# A nanobody against the regulatory protein GntR HTH

The target is the regulatory protein GntR HTH from Exiguobacterium.

Target sequence: MEKKRNAFETNISAIKTMIEKDGFVPGDRIPSERELAERLSISRPSVREALRTLAYLGIIETRHGGGSFLLNRDDHTYIQIIAQFLVTGDSKFEDLAGTLRLLEQAAFVQLADVSILEEHVDSDAAFRETLIATIDNDLFERIWRQVNAFYQSFGQGELYTRAEREAFLKRS

Starting nanobody, numbered sequentially along its chain: EVQLVESGGGLVQAGGSLRLSCVASGITGRMKSMAWYRQPPGNERDWVATIMSLLTLYADSVKGRFTVSRDNAKNTLYLQMNSLEPEDTATYYCWDKDRDIWGQGTLVTVSS

Backbone model:
């Protein structure tokens, strides 16, 4: 049995397809609520809901009396917002940290020359960024960046202390 | 409420061995990233070791003499201390890094 998409997902996809098909670029004004409802055969309240969500995600900007404009935003922004609702409960910060540690430990085990990390021992962020950059796997790096962005949105603590980073350098 | 309670401290002669335990109560998940710290008399807390899922890290001063392990079924973290030296005299604390929770500590005294 084929799973139905909810109306919200369908409406978002329709708007995205129209943006791509009509060749809109950042800075362009997209059609009004009325025009979108007519073109896509969906109700105006449904279009308004979709546009409001796109504005909250930073994909468009709605100007008072002037319509909606396409913004140049990073694709992972809405994943960060949605993930806040998917990762719930008292352990969400712990799970993000744990996931980052697993990914980074896997990268570290594969690293042949730890000396590239030595100049970054003073910065947890630079140390971890450099470590992940050594992996020749775009999907792995992309997954790490998404989890790390979500982790950073919740906390400002270091994942490793300086003493721990120094110990990483001395394992081999 | 999550609590960490260390035990196993005491008086031991130089060259001896001691095993510390840190029991976590009130947790609904598993222990993930845990650390041992120690505070020598009149000094600041010093990092001893950190245990993670794939790797364990040790301070240089204890590497080769101390071993961290854990028993997830008992929610217990262990510190096996061998070849103890008077410089190892300290109050030992366990720390749940992600929850930012410390135990009360257990005193280890190493006599010469």
């Amino acid at each position: 049995m084929e799973k139905k998409r909810n109306a919200f997902e369908t409406n978002i996809s329709a708007i995205k397809t129209m943006i791509e098909k009509d060749g809109f670029v950042p800075g362009d004004r997209i059609p009004s609520e009325r025009e979108l409802a007519e073109r896509l055969s969906i109700s105006r309240p449904s279009v308004r809901e979709a546009l409001r969500t796109l504005a909250y995600l930073g994909i468009i900007e709605t100007r008072h009396g002037g319509g909606s404009f396409l913004l140049n935003r990073d694709d992972h922004t809405y994943i960060q917002i949605i993930a806040q609702f998917l990762v719930t409960g008292d352990s969400k910060f712990e799970d993000l940290a744990g996931t980052l540690r697993l990914l980074e430990q896997a990268a570290f085990v594969q690293l042949a020359d730890v000396s590239i990390l030595e100049e970054h021992v003073d910065s947890d962020a630079a140390f971890r960024e450099t470590l992940i950059a050594t992996i020749d796997n775009d999907l792995f790096e992309r997954i790490w960046r998404q989890v790390n962005a979500f982790y950073q949105s919740f906390g400002q603590g270091e994942l490793y202390t300086r003493a721990e980073r120094e110990a990483f350098l001395k394992r081999s | 409420e999550v609590q960490l309670v260390e035990s196993g401290g005491g008086l031991v002669q130089a060259g001896g061995s001691l095993r510390l335990s840190c029991v976590a109560s009130g947790i609904t998940g598993r222990m993930k990233s845990m650390a041992w710290y120690r505070q020598p008399p009149g000094n600041e807390r010093d990092w001893v070791a950190t245990i993670m899922s794939l790797l364990t890290l040790y301070a240089d001063s204890v590497k080769g003499r101390f071993t961290v392990s854990r028993d997830n079924a008992k929610n217990t973290l262990y510190l096996q201390m061998n070849s103890l030296e008077p410089e190892d005299t300290a109050t030992y604390y366990c720390w749940d890094k992600d929850r930012d929770i410390w135990g009360q500590g257990t005193l280890v005294t190493v006599s010469s």

Nothing here has been measured: every structure and every effect on binding is a model's prediction.

## CDR2 and the target's Q105 and E164

Is the L55Y variant predicted to bind worse than the template, meaning the best design so far? No, the two are comparable. In the binder's CDR2, L55 rests against the target's Q105, F168 and R171 and makes a backbone hydrogen bond with Q105. Tyrosine touches the same residues and reaches the target's F108 and V109 as well, but the hydrogen bond disappears. The wider nonpolar contact may simply offset the lost bond. The template keeps L55.

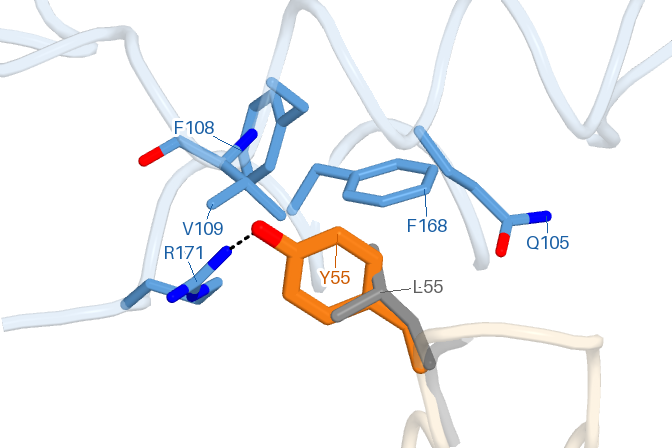
L55Y is shown with target residues Q105, F108, V109, F168 and R171, with the old side chain in gray, the new one in orange and the target's residues in blue. Dashes in these pictures mark polar contacts in a single prediction; the text follows the consensus of the predictions, so the two can differ.

Should we expect T50R to leave binding intact, or change it? The model says it changes greatly, for the worse. The binder's T50, also in CDR2, lies against the target's E164 and hydrogen-bonds to it. Arginine might seem a natural partner for a glutamate, yet the model cannot place this candidate on the target with confidence. A likely reason is that a site suited to threonine has too little room for so long a side chain.

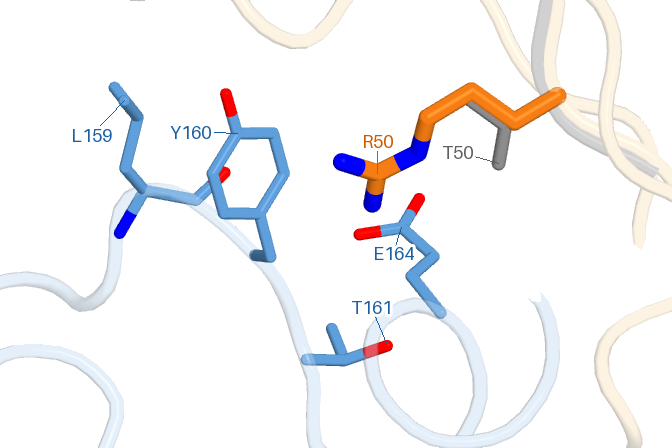
T50R, with the variant laid onto the earlier design's pose, is shown beside target residues L159, Y160, T161 and E164.

Does S53Q improve predicted recognition of the target? Yes, it does. The binder's S53 only grazes the target's L102 and Q105. The longer glutamine settles against L102 and hydrogen-bonds to the backbone of the target's G98, although the binder's L55 loses touch with the target's F168. Glycine has no side chain to shield its backbone, so it plausibly suits an amide with enough reach. This candidate becomes the template.

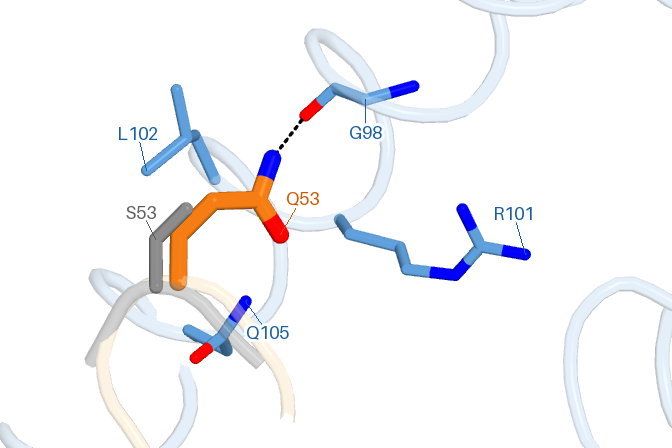
S53Q is shown with target residues G98, R101, L102 and Q105.

## Around the target's D95, F168 and R101

Which is expected to bind more tightly, the K32R variant or the template? Neither; they look equivalent. In CDR1, the binder's K32 forms a salt bridge with the target's D95 in the starting design, but in the current template it merely brushes the target's E94. Arginine restores the bridge to D95 without a net gain, perhaps because a flexible charge pair competing with water is worth little. K32 stays.

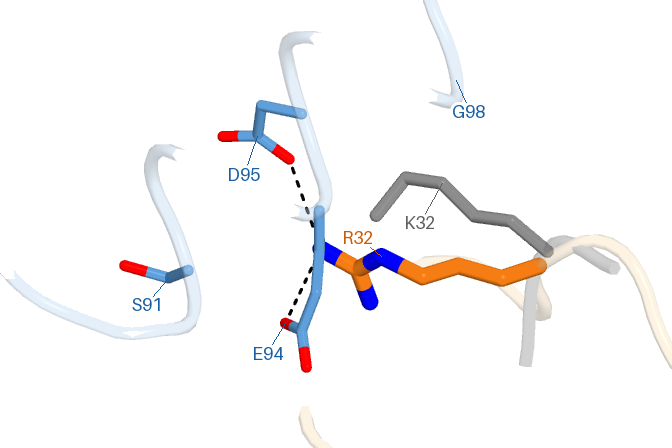
K32R is shown with target residues S91, E94, D95 and G98.

What is the expected outcome of L57S? Probably much weaker binding. The binder's L57, in CDR2, nestles against E164, A167 and F168 on a target helix. With serine there, no reliable bound arrangement emerges. Leucine can cover the alanine and the aromatic ring with nonpolar surface, whereas a small polar side chain would presumably leave a gap.

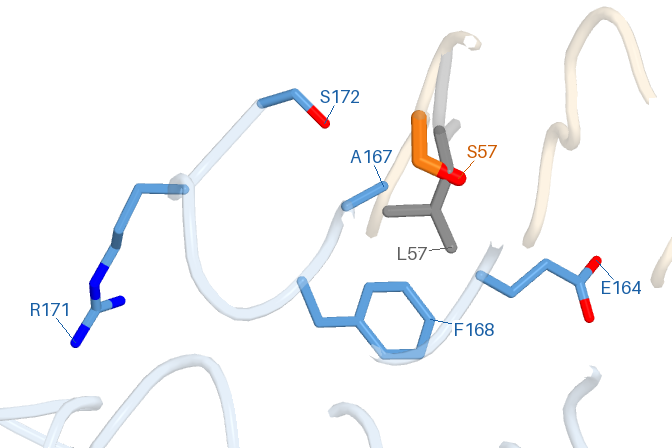
L57S is shown with target residues E164, A167, F168, R171 and S172.

Is the D98L variant predicted to bind worse than the template? Yes, far worse. In CDR3, the binder's D98 sits against the target's E94 and forms a salt bridge with the target's R101. Leucine is roughly similar in shape but uncharged, and the predicted complex becomes uncertain. The inference is that R101 needs a negative partner, particularly since the binder's positive K97 lies near it in the starting design.

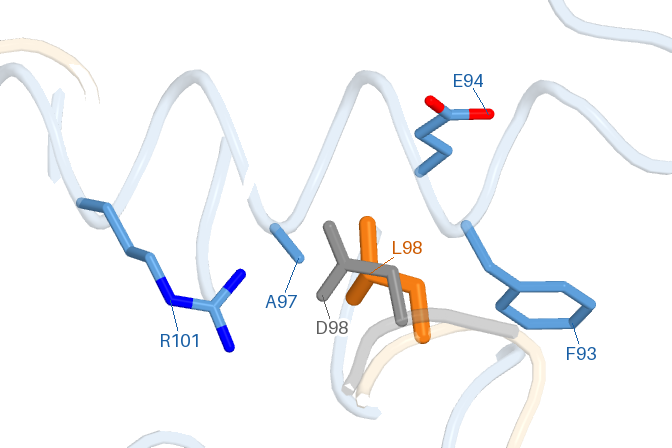
D98L is shown with target residues F93, E94, A97 and R101.

## Binder positions 33 and 54

Should we expect binding to survive S33R unchanged? No, it is predicted to deteriorate sharply. The binder's S33, in CDR1, lies directly against the target's R101. Arginine would bring both bulk and a like charge to that spot, and the model finds no convincing way to seat the candidate. Crowding, repulsion or both could be responsible.

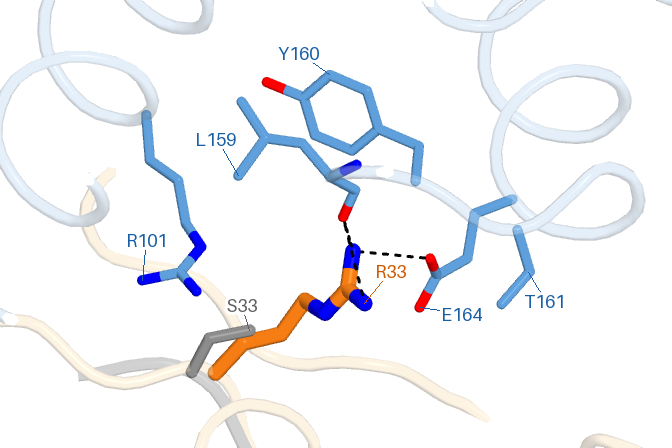
S33R is shown with target residues R101, L159, Y160, T161 and E164.

Does L54R confer better recognition in the model? No, recognition becomes much worse. The binder's L54, in CDR2, leans on the target's L102 and Q105 and makes a backbone hydrogen bond with Q105. The arginine candidate has no dependable placement, so we cannot read its new contacts. Most likely a long, charged side chain is a poor substitute for one leucine resting against another.

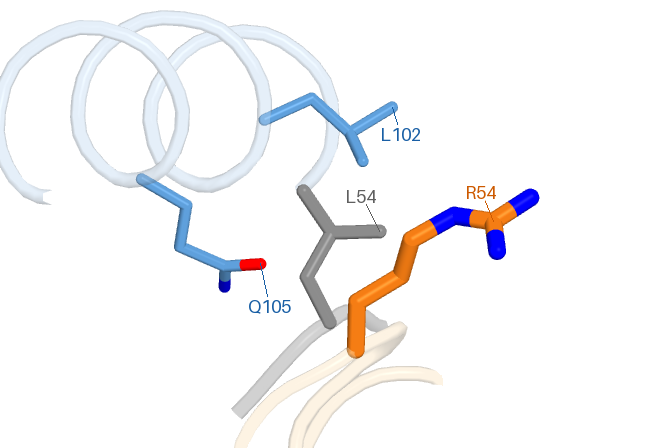
L54R is shown with target residues L102 and Q105.

Compare the S33A variant with the template: which is computed to bind more tightly? The S33A variant. Alanine touches the target's R101 just as serine does, while the binder's K97 loses a hydrogen bond to the backbone of the target's L159. These contacts do not explain the gain. One possibility, consistent with the S33R result, is that this is a snug spot where a methyl group is easier to bury than a hydroxyl. The template now carries S33A+S53Q.

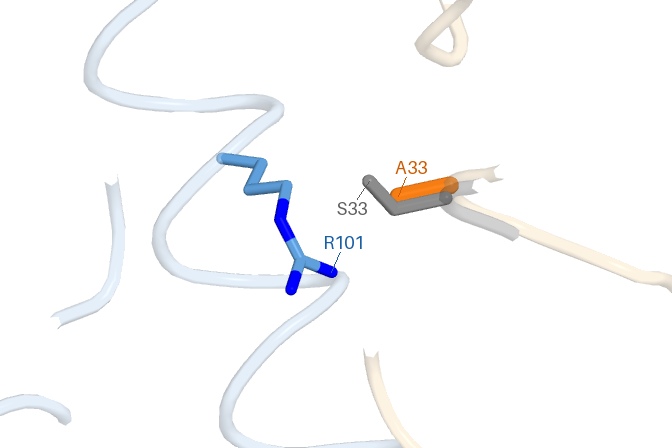
S33A is shown with target residue R101.

## Binder positions 99, 53 and 50

What should we expect from R99P? Probably diminished binding. The binder's R99, in CDR3, lies along the target's E94 and forms a salt bridge with it. Proline keeps the touch but offers no polar partner. Elsewhere, the binder's Q53 gains a hydrogen bond to the target's Q105, while the binder's K97 comes close to the like-charged R101 of the target. The lost polar contact, that repulsion or proline's constraint on the loop could each contribute. R99 stays.

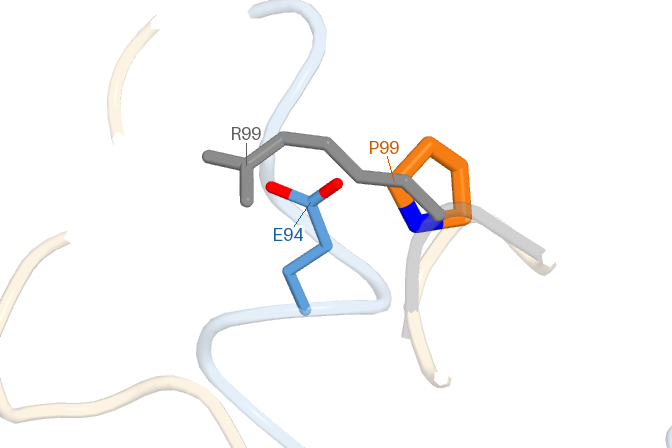
R99P is shown with target residue E94.

Is the Q53L variant a weaker binder than the template in the prediction? Yes, it is weaker. Leucine preserves the contact with the target's L102, but its side chain cannot make glutamine's hydrogen bond to the backbone of the target's G98. The binder's M52 also loses contact with the target's F168, and the binder's K97 again approaches the target's R101. Nonpolar contact alone seems insufficient here, so the template retains Q53.

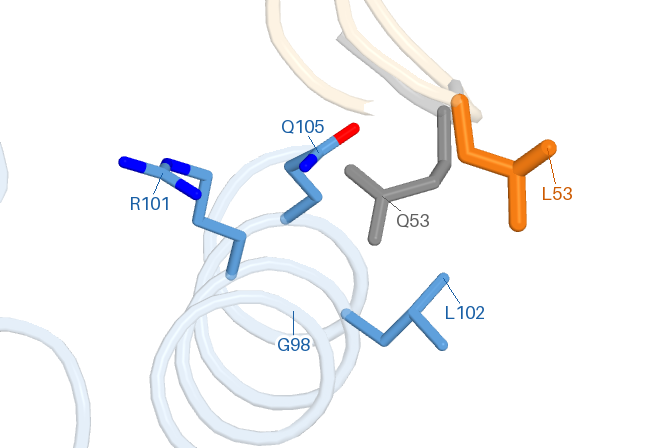
Q53L is shown with target residues G98, R101, L102 and Q105.

Should we expect T50Y to preserve binding, or alter it? It is predicted to alter it, much for the worse. Tyrosine still touches the target's E164, adds contact with the target's Y160 and hydrogen-bonds to the target's R101, but threonine's hydrogen bond to E164 is gone. New contacts evidently need not mean a better fit. Taken with T50R, this suggests that the position needs a compact side chain able to bond to E164.

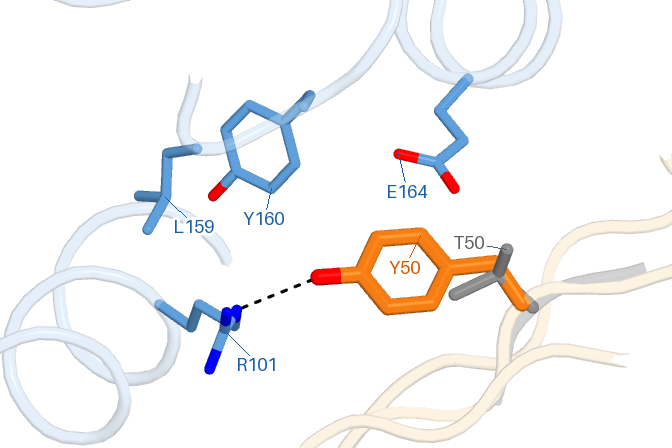
T50Y is shown with target residues R101, L159, Y160 and E164.

## The target helix at E94 and G98

Does K32N lead to better predicted recognition? Yes, recognition improves. In the current template, the binder's K32 is again paired with the target's D95. Asparagine gives up that salt bridge, hydrogen-bonds to the backbone of the target's E94 and tucks against the target's G98. The binder's Q53 also gains a hydrogen bond to the target's Q105. Since arginine offered no advantage over lysine, a short amide fitting close to the helix appears more useful than a long positive side chain. K32N joins the template.

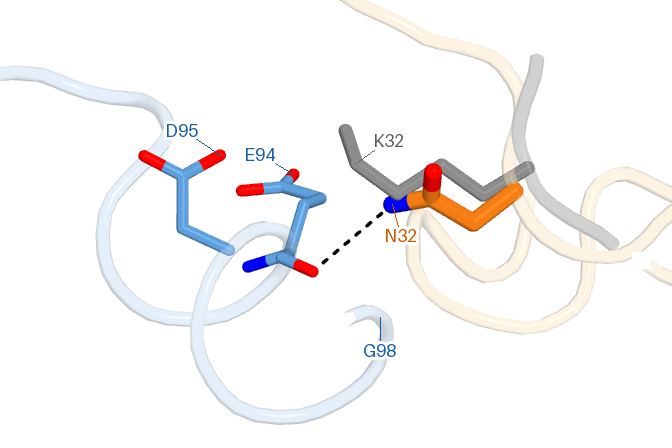
K32N is shown with target residues E94, D95 and G98.

Between the R99N variant and the template, which should bind more tightly? Neither; the predictions are about level. Asparagine stays against the target's E94 and trades the salt bridge for a hydrogen bond. Meanwhile, the binder's R30 picks up contacts with the target's S91 and E94, including a backbone hydrogen bond to E94. Set beside R99P, this suggests that a polar partner for E94 matters more than a positive charge at position 99, though R30 may be compensating. The template keeps R99.

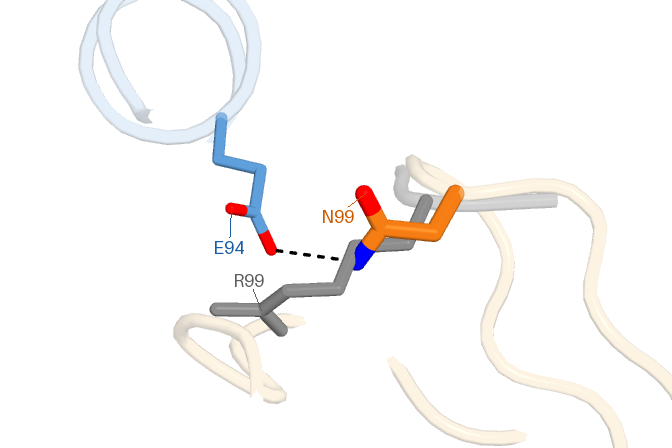
R99N is shown with target residue E94.

What is the likely outcome of Q53I? Binding is expected to weaken. Isoleucine maintains contact with the target's L102 but forfeits glutamine's hydrogen bonds to the target's Q105 and G98 backbone. The binder's L55 regains the target's F168, while the binder's M52 slips away from the target's R101. As with leucine, the common thread seems to be the missing amide, and Q53 stays.

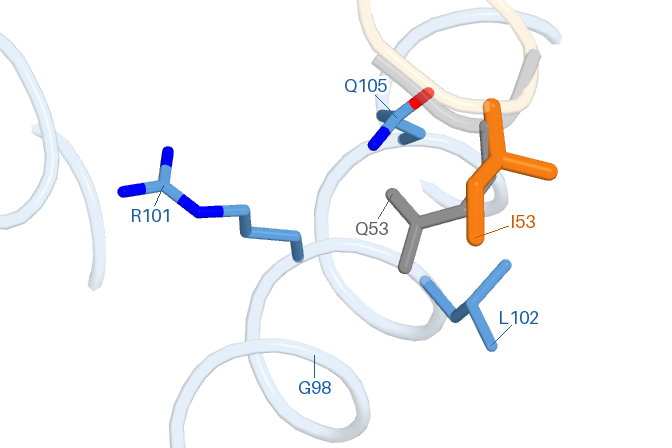
Q53I is shown with target residues G98, R101, L102 and Q105.

## What this target wants from a binder

The best design overall carries K32N+S33A+S53Q. It is predicted to bind far better than the starting nanobody, and its modelled interface is a confident one.

Final sequence: EVQLVESGGGLVQAGGSLRLSCVASGITGRMNAMAWYRQPPGNERDWVATIMQLLTLYADSVKGRFTVSRDNAKNTLYLQMNSLEPEDTATYYCWDKDRDIWGQGTLVTVSS

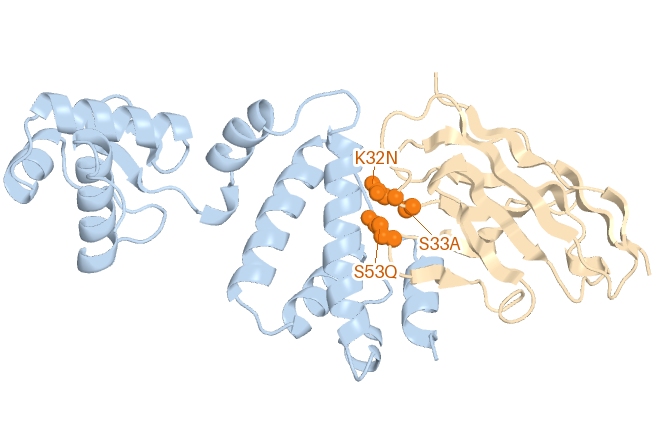
The whole final complex is shown with the target in pale blue, the binder in pale orange and the side chains that differ from the start as orange spheres.

Along the target's helical stretch from E94 to Q105, the predictions favor amides that reach the backbone: the binder's N32 for E94 and its Q53 for G98. Around the target's R101, they favor a small alanine at binder position 33 and the negative charge of the binder's D98. Binder position 99 accepts arginine or asparagine as a polar partner for the target's E94.

For nonpolar contact, they favor the binder's L54 against the target's L102 and its L57 against the target's A167 and F168, while position 55 tolerates leucine or tyrosine. The target's E164 is best served by the compact, hydrogen-bonding threonine at binder position 50. The binder's W47, M52, D60, K63 and K97 also touch the target, but no replacement tests their importance.

In the binder, the predictions argue against bulk at 50, arginine at 33 or 54, serine at 57, leucine in place of the acid at 98, proline at 99 and purely nonpolar side chains at 53.